A binder to this bacterial rifampin ADP-ribosyltransferase domain has to satisfy several kinds of chemistry at once. The site combines greasy helical surfaces, an exposed strand edge whose backbone needs hydrogen-bond partners, and loops rich in charged residues. The problem is to cover the hydrophobic parts without burying polar groups unpaired.

Target sequence: MVPQIPKPFEVYQAGVFLHGTRADLSVGDLLVPGRLSNYDRDRVMNHVYVTETLDAAVWGAEMAAGDGRCRILVVEPQGHVEDDPNVTDKKMPGNPTRSYRTKEPVRIVGEITDWVGHTEEQLQSMRAGLADLRRRGLDVIYD

Starting design, a 72-residue minibinder: QVFDLSEDFSEFIFMSFEDQIEVLFKILRKQAGIDITREEFAERFEDYAEENGGFNFMSAFKLLLKVLKENQ

This is the structural model for those sequences.
Amino acid sequence: MVPQIPKPFEVYQAGVFLHGTRADLSVGDLLVPGRLSNYDRDRVMNHVYVTETLDAAVWGAEMAAGDGRCRILVVEPQGHVEDDPNVTDKKMPGNPTRSYRTKEPVRIVGEITDWVGHTEEQLQSMRAGLADLRRRGLDVIYD
Amino acid sequence: QVFDLSEDFSEFIFMSFEDQIEVLFKILRKQAGIDITREEFAERFEDYAEENGGFNFMSAFKLLLKVLKENQ
């Protein structure tokens, strides 16, 4: 079987949600939204994000914190998911990354193992950019 | 509300473009003090993405860094 190369905007399989991670999770486990503990109204931190594209899932795993191996998990949201592409509707159609968020848990139902990671050059470019933001003191967003 | 882009970059990657644009716009306008509107940034992203690898988080993030450099 030929490993799948992540292509931007390519839906992996209609109706299949993916989550890229370095976490040690198993089929049957639940991913729950992150803690609200930091600041109560951090909309980003109170959601689980999932995607229909392999490219976004692979990036998510590769850029995740920690030392675990990159994994692409197949997940089932346990409740309502949101897709809200309204900032881009007039000029960029739809939700091209096919990314969604939910305040409800998602269940691990499988794993994709036949994928190819992004190049070292791509990864280093993004990591260098993050380091630059940290040097500028611009890496934390307050509302 | 606090979001740490350097610690939680994987969460940024999975956001909708609307949320990604909002995060990056806040960095430019509210934190770096650059005089740009959200509409202007979104328009620049559309133009940049068409020329530079498509509509994805990487193009959005690269545009952020480009705008920061332009305003040094």

Nothing here is measured in a lab: both the structures and the effect of each mutation are computed predictions.

At the start, the binder's N-terminal strand pairs with the target's C-terminal segment, D139 to D143. Binder helices 1 and 4 lie against target W59, M63, M126, L130 and L133, while helix 2 reaches the loops around target V87 and P96. Each candidate is built on the current lead, initially this design. Mutations always refer to the binder.

## Candidate 1: helices 3 and 4

The mutations are F45N, E46A and L65D. Binder F45 has no steady target contact, E46 rests against target K91, and L65 against target G129 and L133.

This variant is predicted to lose a great deal of affinity and is dropped. No reliable bound arrangement emerges. Aspartate facing a hydrophobic patch is one plausible cause, and losing F45 could weaken the binder's own core.

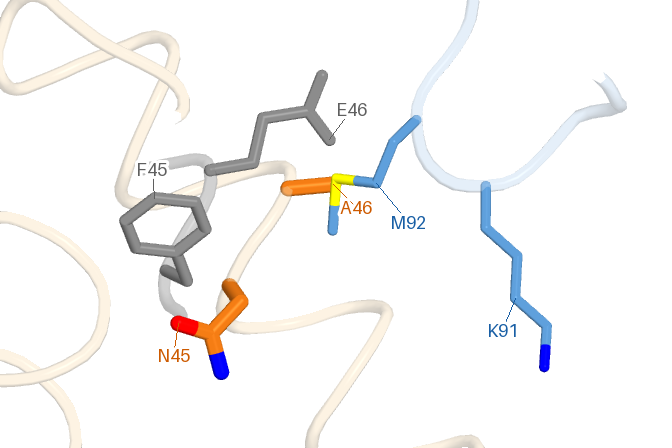
E46A and F45N near target K91 and M92, with old side chains gray, new ones orange and target residues blue. Dashes in these pictures mark polar contacts in a single prediction; the text goes by what most predictions agree on, which may be fewer bonds.

## Candidate 2: in and around helix 1

Here we have S6V, F14Q and S16P. Binder S6 hydrogen-bonds to target R134 and D139, F14 lies against target Y49, T51, A56, A57 and G60, and S16 grazes target D84.

Compared with the current lead, the set is predicted to enhance affinity, and all three are kept. V6 adds contact with target L130, and P16 nestles against target Y49, S99, Y100 and R101. Q14 hydrogen-bonds to the backbone of target G20, while its own backbone bonds to target S99. An amide may suit this partly polar recess better than a phenyl ring, though the credit cannot be divided.

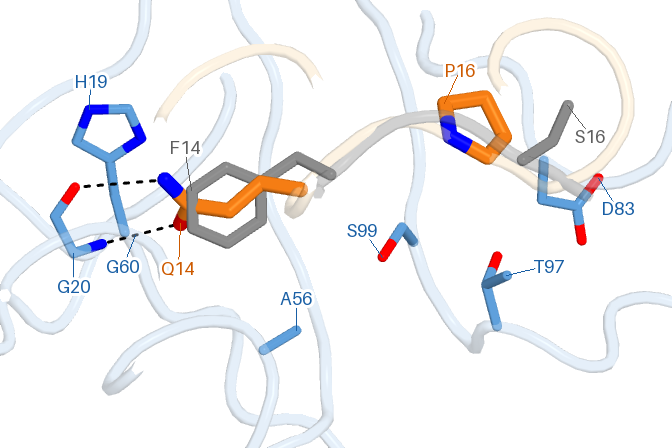
F14Q and S16P with target G20, G60, S99 and their neighbors.

## Candidate 3: position 50

E50Y replaces a helix 3 glutamate that only brushes target K91.

Modeled alone, it appears to leave binding unaffected and is not kept. The tyrosine just skims target M92, probably too far out for its ring to bury much surface.

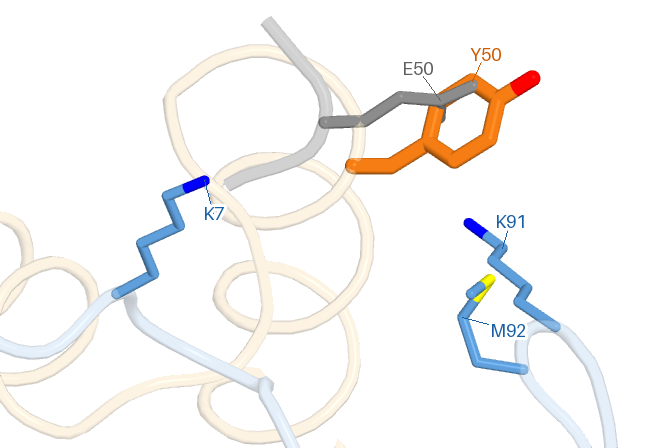
E50Y near target K7, K91 and M92.

## Candidate 4: three conservative substitutions

V2I comes with E22D and E51N. Binder V2 touches target R41, Y142 and D143 and pairs with the backbone of target I141; the glutamates have no lasting target contacts.

Should the binder carry these, its predicted affinity holds steady, so the lead stands. I2 lies against target D40 and Y142, apparently trading one set of contacts for a comparable one. The other two positions stay clear of the target.

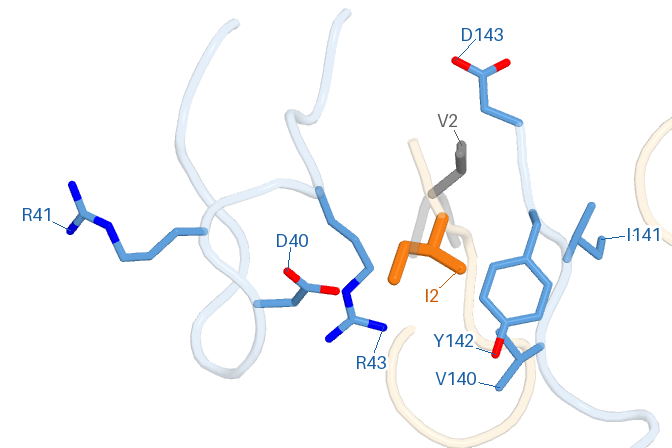
V2I among target D40, R41, R43 and V140 to D143.

## Candidate 5: position 46

E46Y removes a glutamate that now leans on target K90 and hydrogen-bonds to the backbone of target K91.

Given this mutation, we would expect essentially unaltered binding, and it is set aside. Y46 settles on target M92, while binder D47 loses its salt bridge to target K91. New packing may simply offset lost polar contacts.

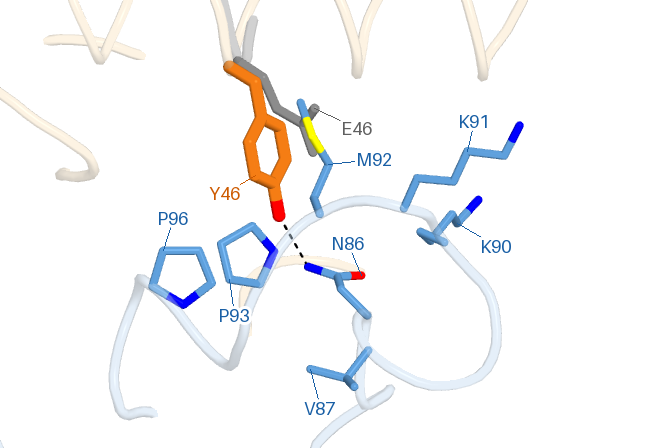
E46Y beside target K90, K91, M92 and neighboring loop residues.

## Candidate 6: positions 31, 46 and 61

E46Y returns with Q31M and F61R. Binder E46 sits at target K90 and K91, Q31 touches target I141, and F61 covers target G129, L130 and L133.

The variant suffers a large predicted loss of affinity and is discarded, with no dependable docking to inspect. Since E46Y was tolerated alone, suspicion falls on the others, especially F61R, which would push a charge onto leucines.

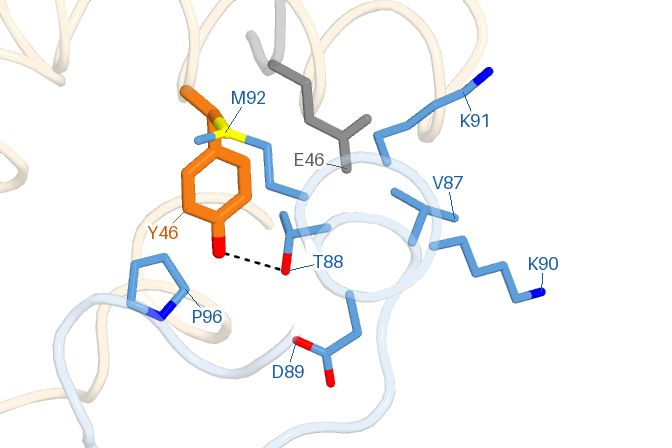
E46Y with target V87 to M92 and P96.

## Candidate 7: three tryptophans

The mutations are F3W, E18W and G54W. Binder F3 touches target V44 and pairs with the backbone of target I141, E18 meets target P85 and V87, and G54 makes no steady contact.

Relative to the current lead, they are predicted to preserve affinity, and none is adopted. W3 keeps the backbone pairing and leans on target I141, W18 touches target P85, and W54 hardly reaches the target's F9. The added bulk seems to find no pocket to fill.

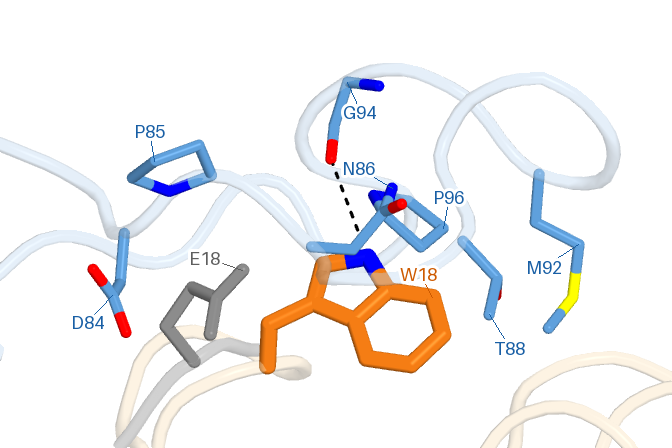
E18W near target D84, P85, N86 and surrounding residues.

## Candidate 8: position 13

I13A shortens a helix 1 side chain that rests on target W59.

In the model this appears to enhance binding, and it joins the lead. A13 still touches that tryptophan, while binder F57 now reaches it too and binder F61 gains target M126. My reading is that isoleucine crowds this spot and alanine lets helix 4 seat more closely. Alanine is also a good helix former.

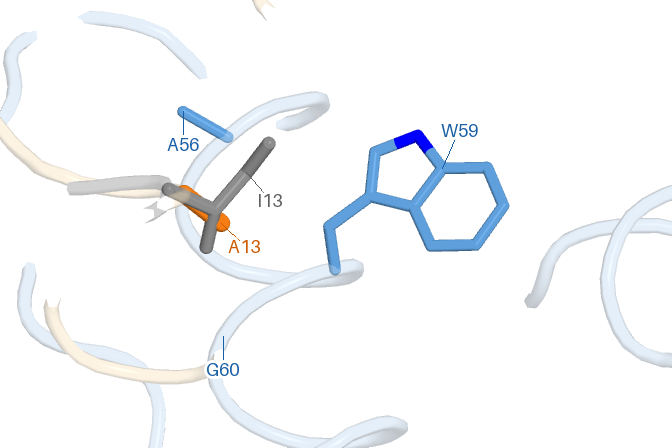
I13A with target A56, W59 and G60.

## Candidate 9: position 2

V2K changes a strand residue that now lies against target R43 and Y142.

With this lysine, the binder's affinity is expected to rise, and the mutation is carried forward. K2 keeps both neighbors, adds target V140 and forms a salt bridge with target D40. Either the charge or the longer reach could matter, and this candidate cannot separate them.

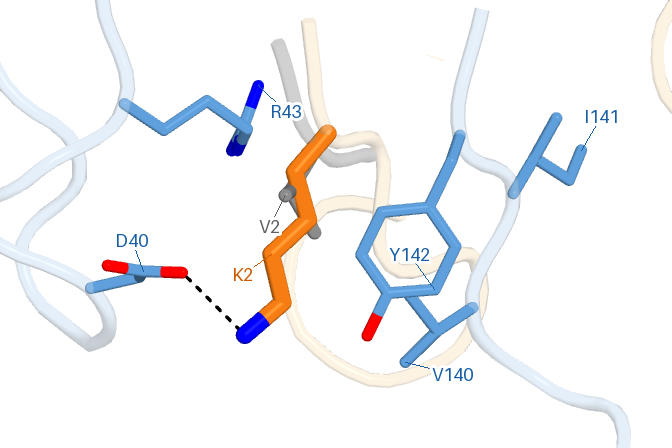
V2K with target D40, R43 and V140 to Y142.

## Candidate 10: position 30

K30Q neutralizes a helix 2 lysine that forms a salt bridge with target D143.

Given K30Q, the model expects about the same binding, and the lysine stays. Q30 merely grazes target Y142. An ion pair at the end of the target chain is probably well hydrated and worth little.

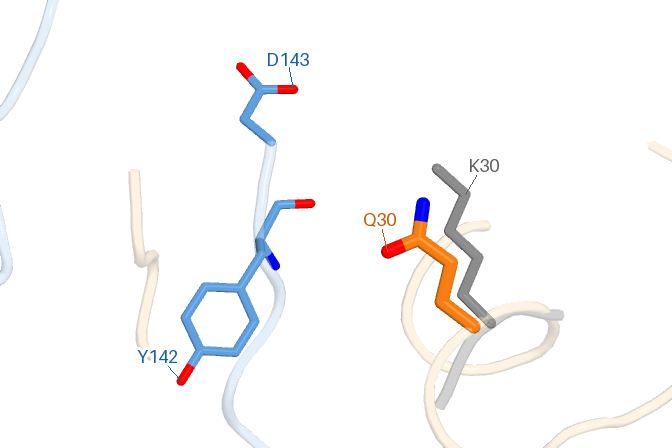
K30Q near target Y142 and D143.

## Candidate 11: position 9

F9M replaces the binder phenylalanine lodged among target M63, M126 and L130.

The F9M variant is predicted to lose affinity and is not kept. M9 holds target M63 and L130 but misses M126, and binder L5 also loses target L130. Hydrophobicity alone seems insufficient: a flat, rigid ring probably spans this pocket better than a flexible chain.

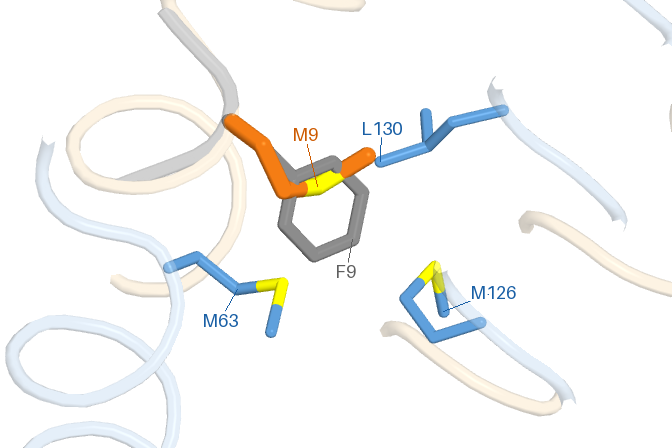
F9M with target M63, M126 and L130.

## Candidate 12: positions 9, 10 and 16

F9I is combined with S10R and P16A. Binder F9 occupies the pocket just described, S10 hydrogen-bonds to the backbone of target G60, and P16 contacts target Y49, D83 and S99 to R101.

Against the current lead, these are predicted to reduce affinity, so they are dropped. I9, like methionine, misses target M126. R10 swaps the bond to target G60 for one to target T21, and A16 gives up proline's packing for glancing contacts. Any of these could contribute.

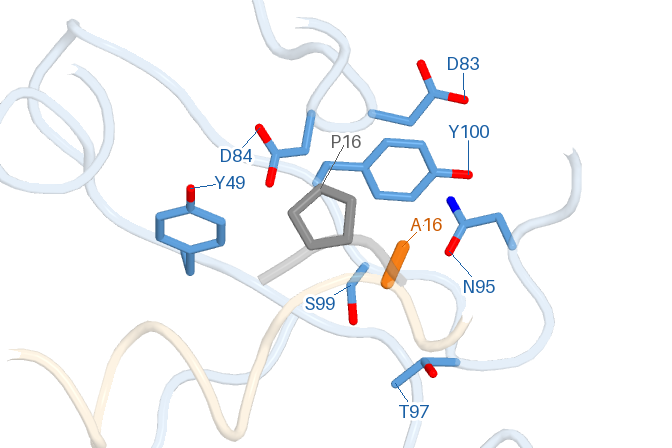
P16A with target Y49, D83, S99, Y100 and nearby residues.

## Candidate 13: positions 9, 14 and 65

The set is F9V, Q14F and L65S. Binder F9 bridges target M63, M126 and L130, Q14 bonds to target G20 and S99, and L65 covers target G129.

Modeled together, they appear to impair binding severely and are rejected. No trustworthy complex results, so I can only infer that shrinking two hydrophobic side chains while removing the glutamine's hydrogen bond takes away too much at once.

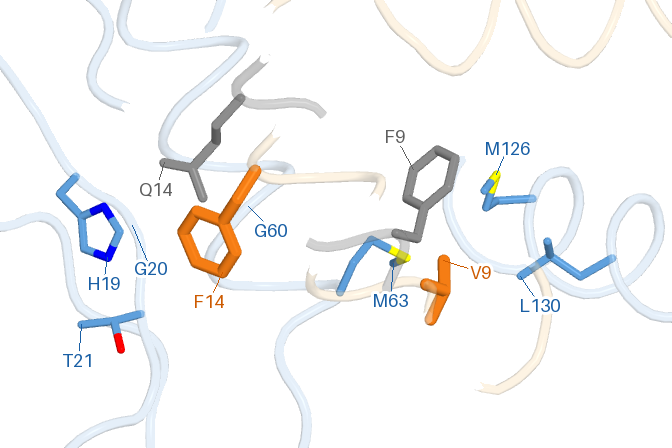
Q14F and F9V with target G20, G60, M63, M126, L130 and neighbors.

## Candidate 14: positions 1, 9 and 18

Here Q1N accompanies F9W and E18R. Binder Q1 pairs with the backbone of target D143, F9 fills its pocket, and E18 touches target D84, V87 and T88.

Should the binder carry all three, its predicted affinity falls, and the lead is unchanged. R18 gains a salt bridge to target D84, but N1 loses the backbone pairing. W9 contacts target L130 and L133 and neither methionine, while binder L5 and V6 lose target L130. Tryptophan may be too large to seat properly.

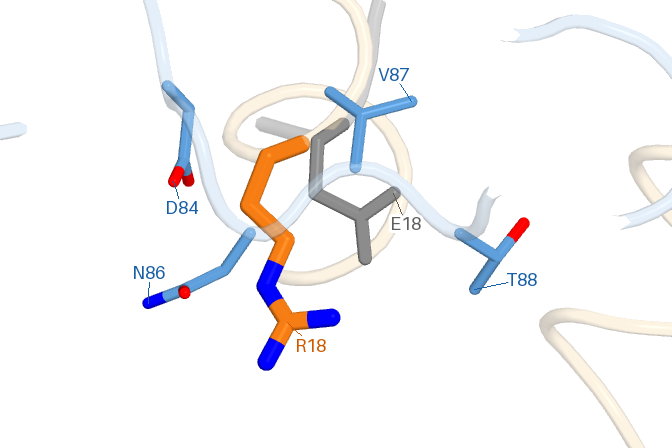
E18R with target D84, N86, V87 and T88.

## Candidate 15: positions 3, 11 and 69

The mutations are F3L, E11P and K69P. Binder F3 pairs with target I141, E11 rests on target M45 and Y49, and K69 brushes target R136.

Given these, we would expect greatly diminished binding, and none is retained. L3 and P11 keep the old contacts and P69 loses only a marginal one, so local contacts explain little. Both prolines fall within helices, where their missing amide hydrogen could disrupt the fold.

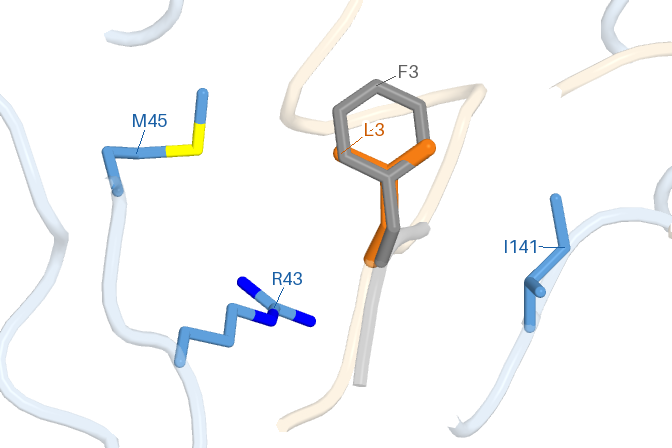
F3L with target R43, M45 and I141.

## Candidate 16: positions 11, 32 and 72

E11A comes with A32E and Q72E. Binder E11 lies on target M45 and Y49, A32 touches target L138, and Q72 just reaches target R136.

This variant is predicted to keep its affinity and does not displace the lead. A11 retains both neighbors, E32 leaves target L138, and E72 forms a salt bridge with target R136. These changes either matter little or cancel.

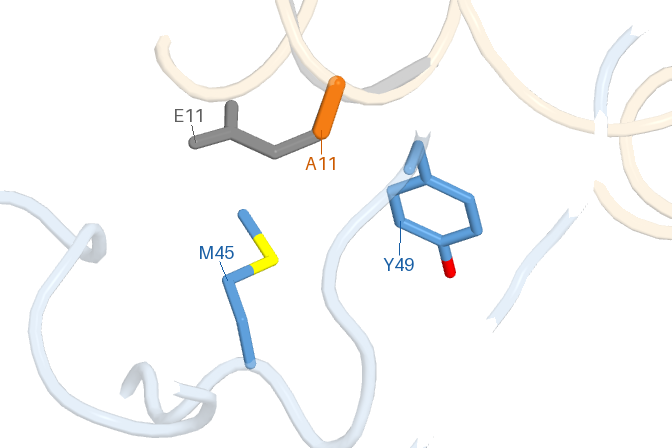
E11A with target M45 and Y49.

## Candidate 17: position 2 again

K2E reverses the charge of the lysine that pairs with target D40 and lies along target R43, V140 and Y142.

Compared with the current lead, it is predicted to preserve affinity, and K2 stays. E2 loses the salt bridge but keeps the other three contacts. Lysine's advantage over valine therefore probably owes more to a long side chain with a polar tip than to positive charge.

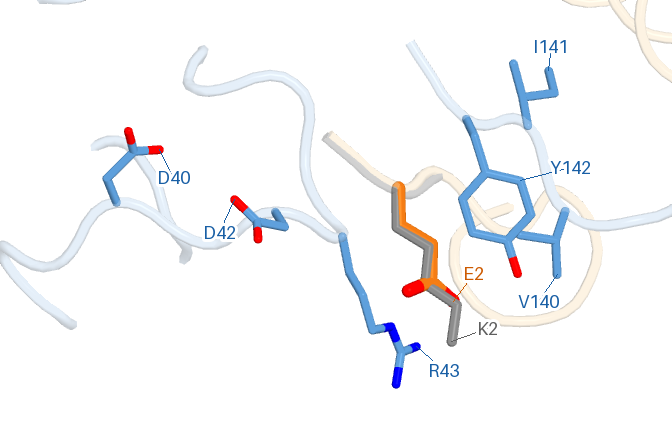
K2E with target D40, R43, V140, Y142 and neighbors.

## Candidate 18: positions 1, 2 and 11

The set is Q1Y, K2D and E11V. Binder Q1 pairs with target D143, K2 contacts target D40, R43, V140 and Y142, and E11 touches target M45 and Y49.

As modeled, the combination appears to impair binding and is dropped. Y1 loses the backbone pairing and lies on target V140 and Y142. D2 pairs with the backbone of target I141 but sits near the like-charged target D143, and V11 loses target M45. The rearranged strand end is a plausible cause, though no mutation is isolated.

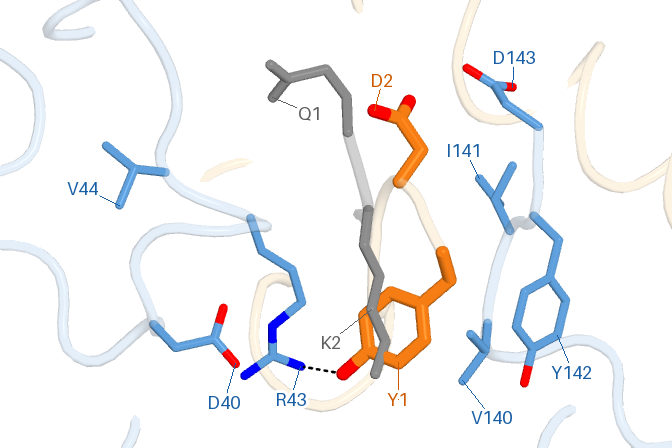
K2D and Q1Y with target D40, R43, V44 and V140 to D143.

## Candidate 19: positions 1, 11 and 19

Q1S is joined by E11D and D19Q. Binder Q1 pairs with target D143, and E11 rests on target M45 and Y49. Binder D19 forms a salt bridge with target R101 but lies close to the acidic target D84.

With these mutations, affinity is expected to rise, and all three are kept. S1 preserves the backbone pairing, and D11 adds a salt bridge to target R35. Q19 gives up the bridge to target R101 but hydrogen-bonds to target Y49 and rests against D84 without charge repulsion. Better electrostatic matching is a reasonable explanation for the set as a whole.

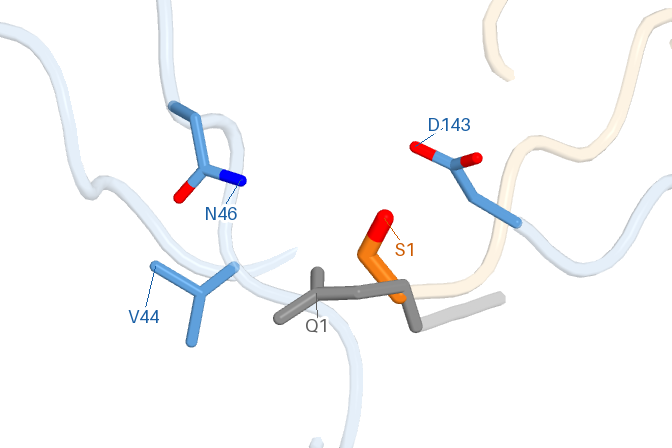
Q1S with target V44, N46 and D143.

## What this target wants

The best design carries Q1S, V2K, S6V, E11D, I13A, F14Q, S16P and D19Q. It is predicted to bind far better than the starting design, with a confidently modeled interface.

Final sequence: SKFDLVEDFSDFAQMPFEQQIEVLFKILRKQAGIDITREEFAERFEDYAEENGGFNFMSAFKLLLKVLKENQ

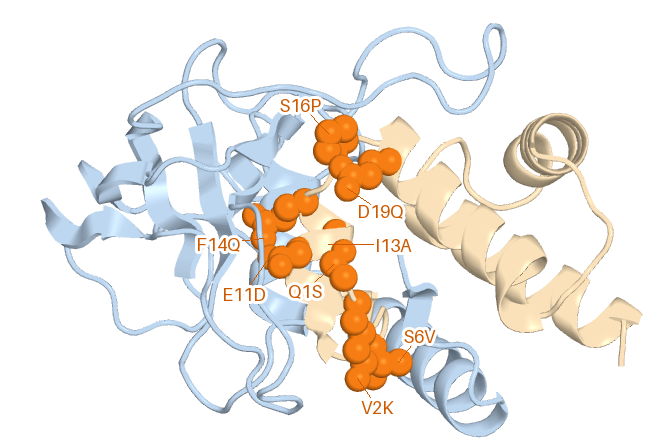
The final complex, with the target pale blue, the binder pale orange and side chains that differ from the start as orange spheres.

The predictions favor a closely fitted hydrophobic center. Binder position 9 does best as phenylalanine, spanning target M63, M126 and L130, and position 13 as a small alanine against target W59. Binder F57, M58, F61 and L65 complete that surface. Charged or polar replacements at 61 and 65 accompany large predicted losses, as do helical prolines, although always alongside other mutations.

Around this center, the favored design pairs the backbone of binder residues 1, 3 and 5 with target D143, I141 and D139, and has a long side chain of either charge at position 2. Binder V6 against target L130, Q14 bonding to target G20 and P16 against target Y49 are favored as a group. So are S1, an aspartate at 11 near target R35 and a neutral amide at 19 beside target D84. Extra aromatic bulk and salt bridges at the rim bring little predicted benefit by themselves, and are no reason to disturb the central packing or the strand pairing.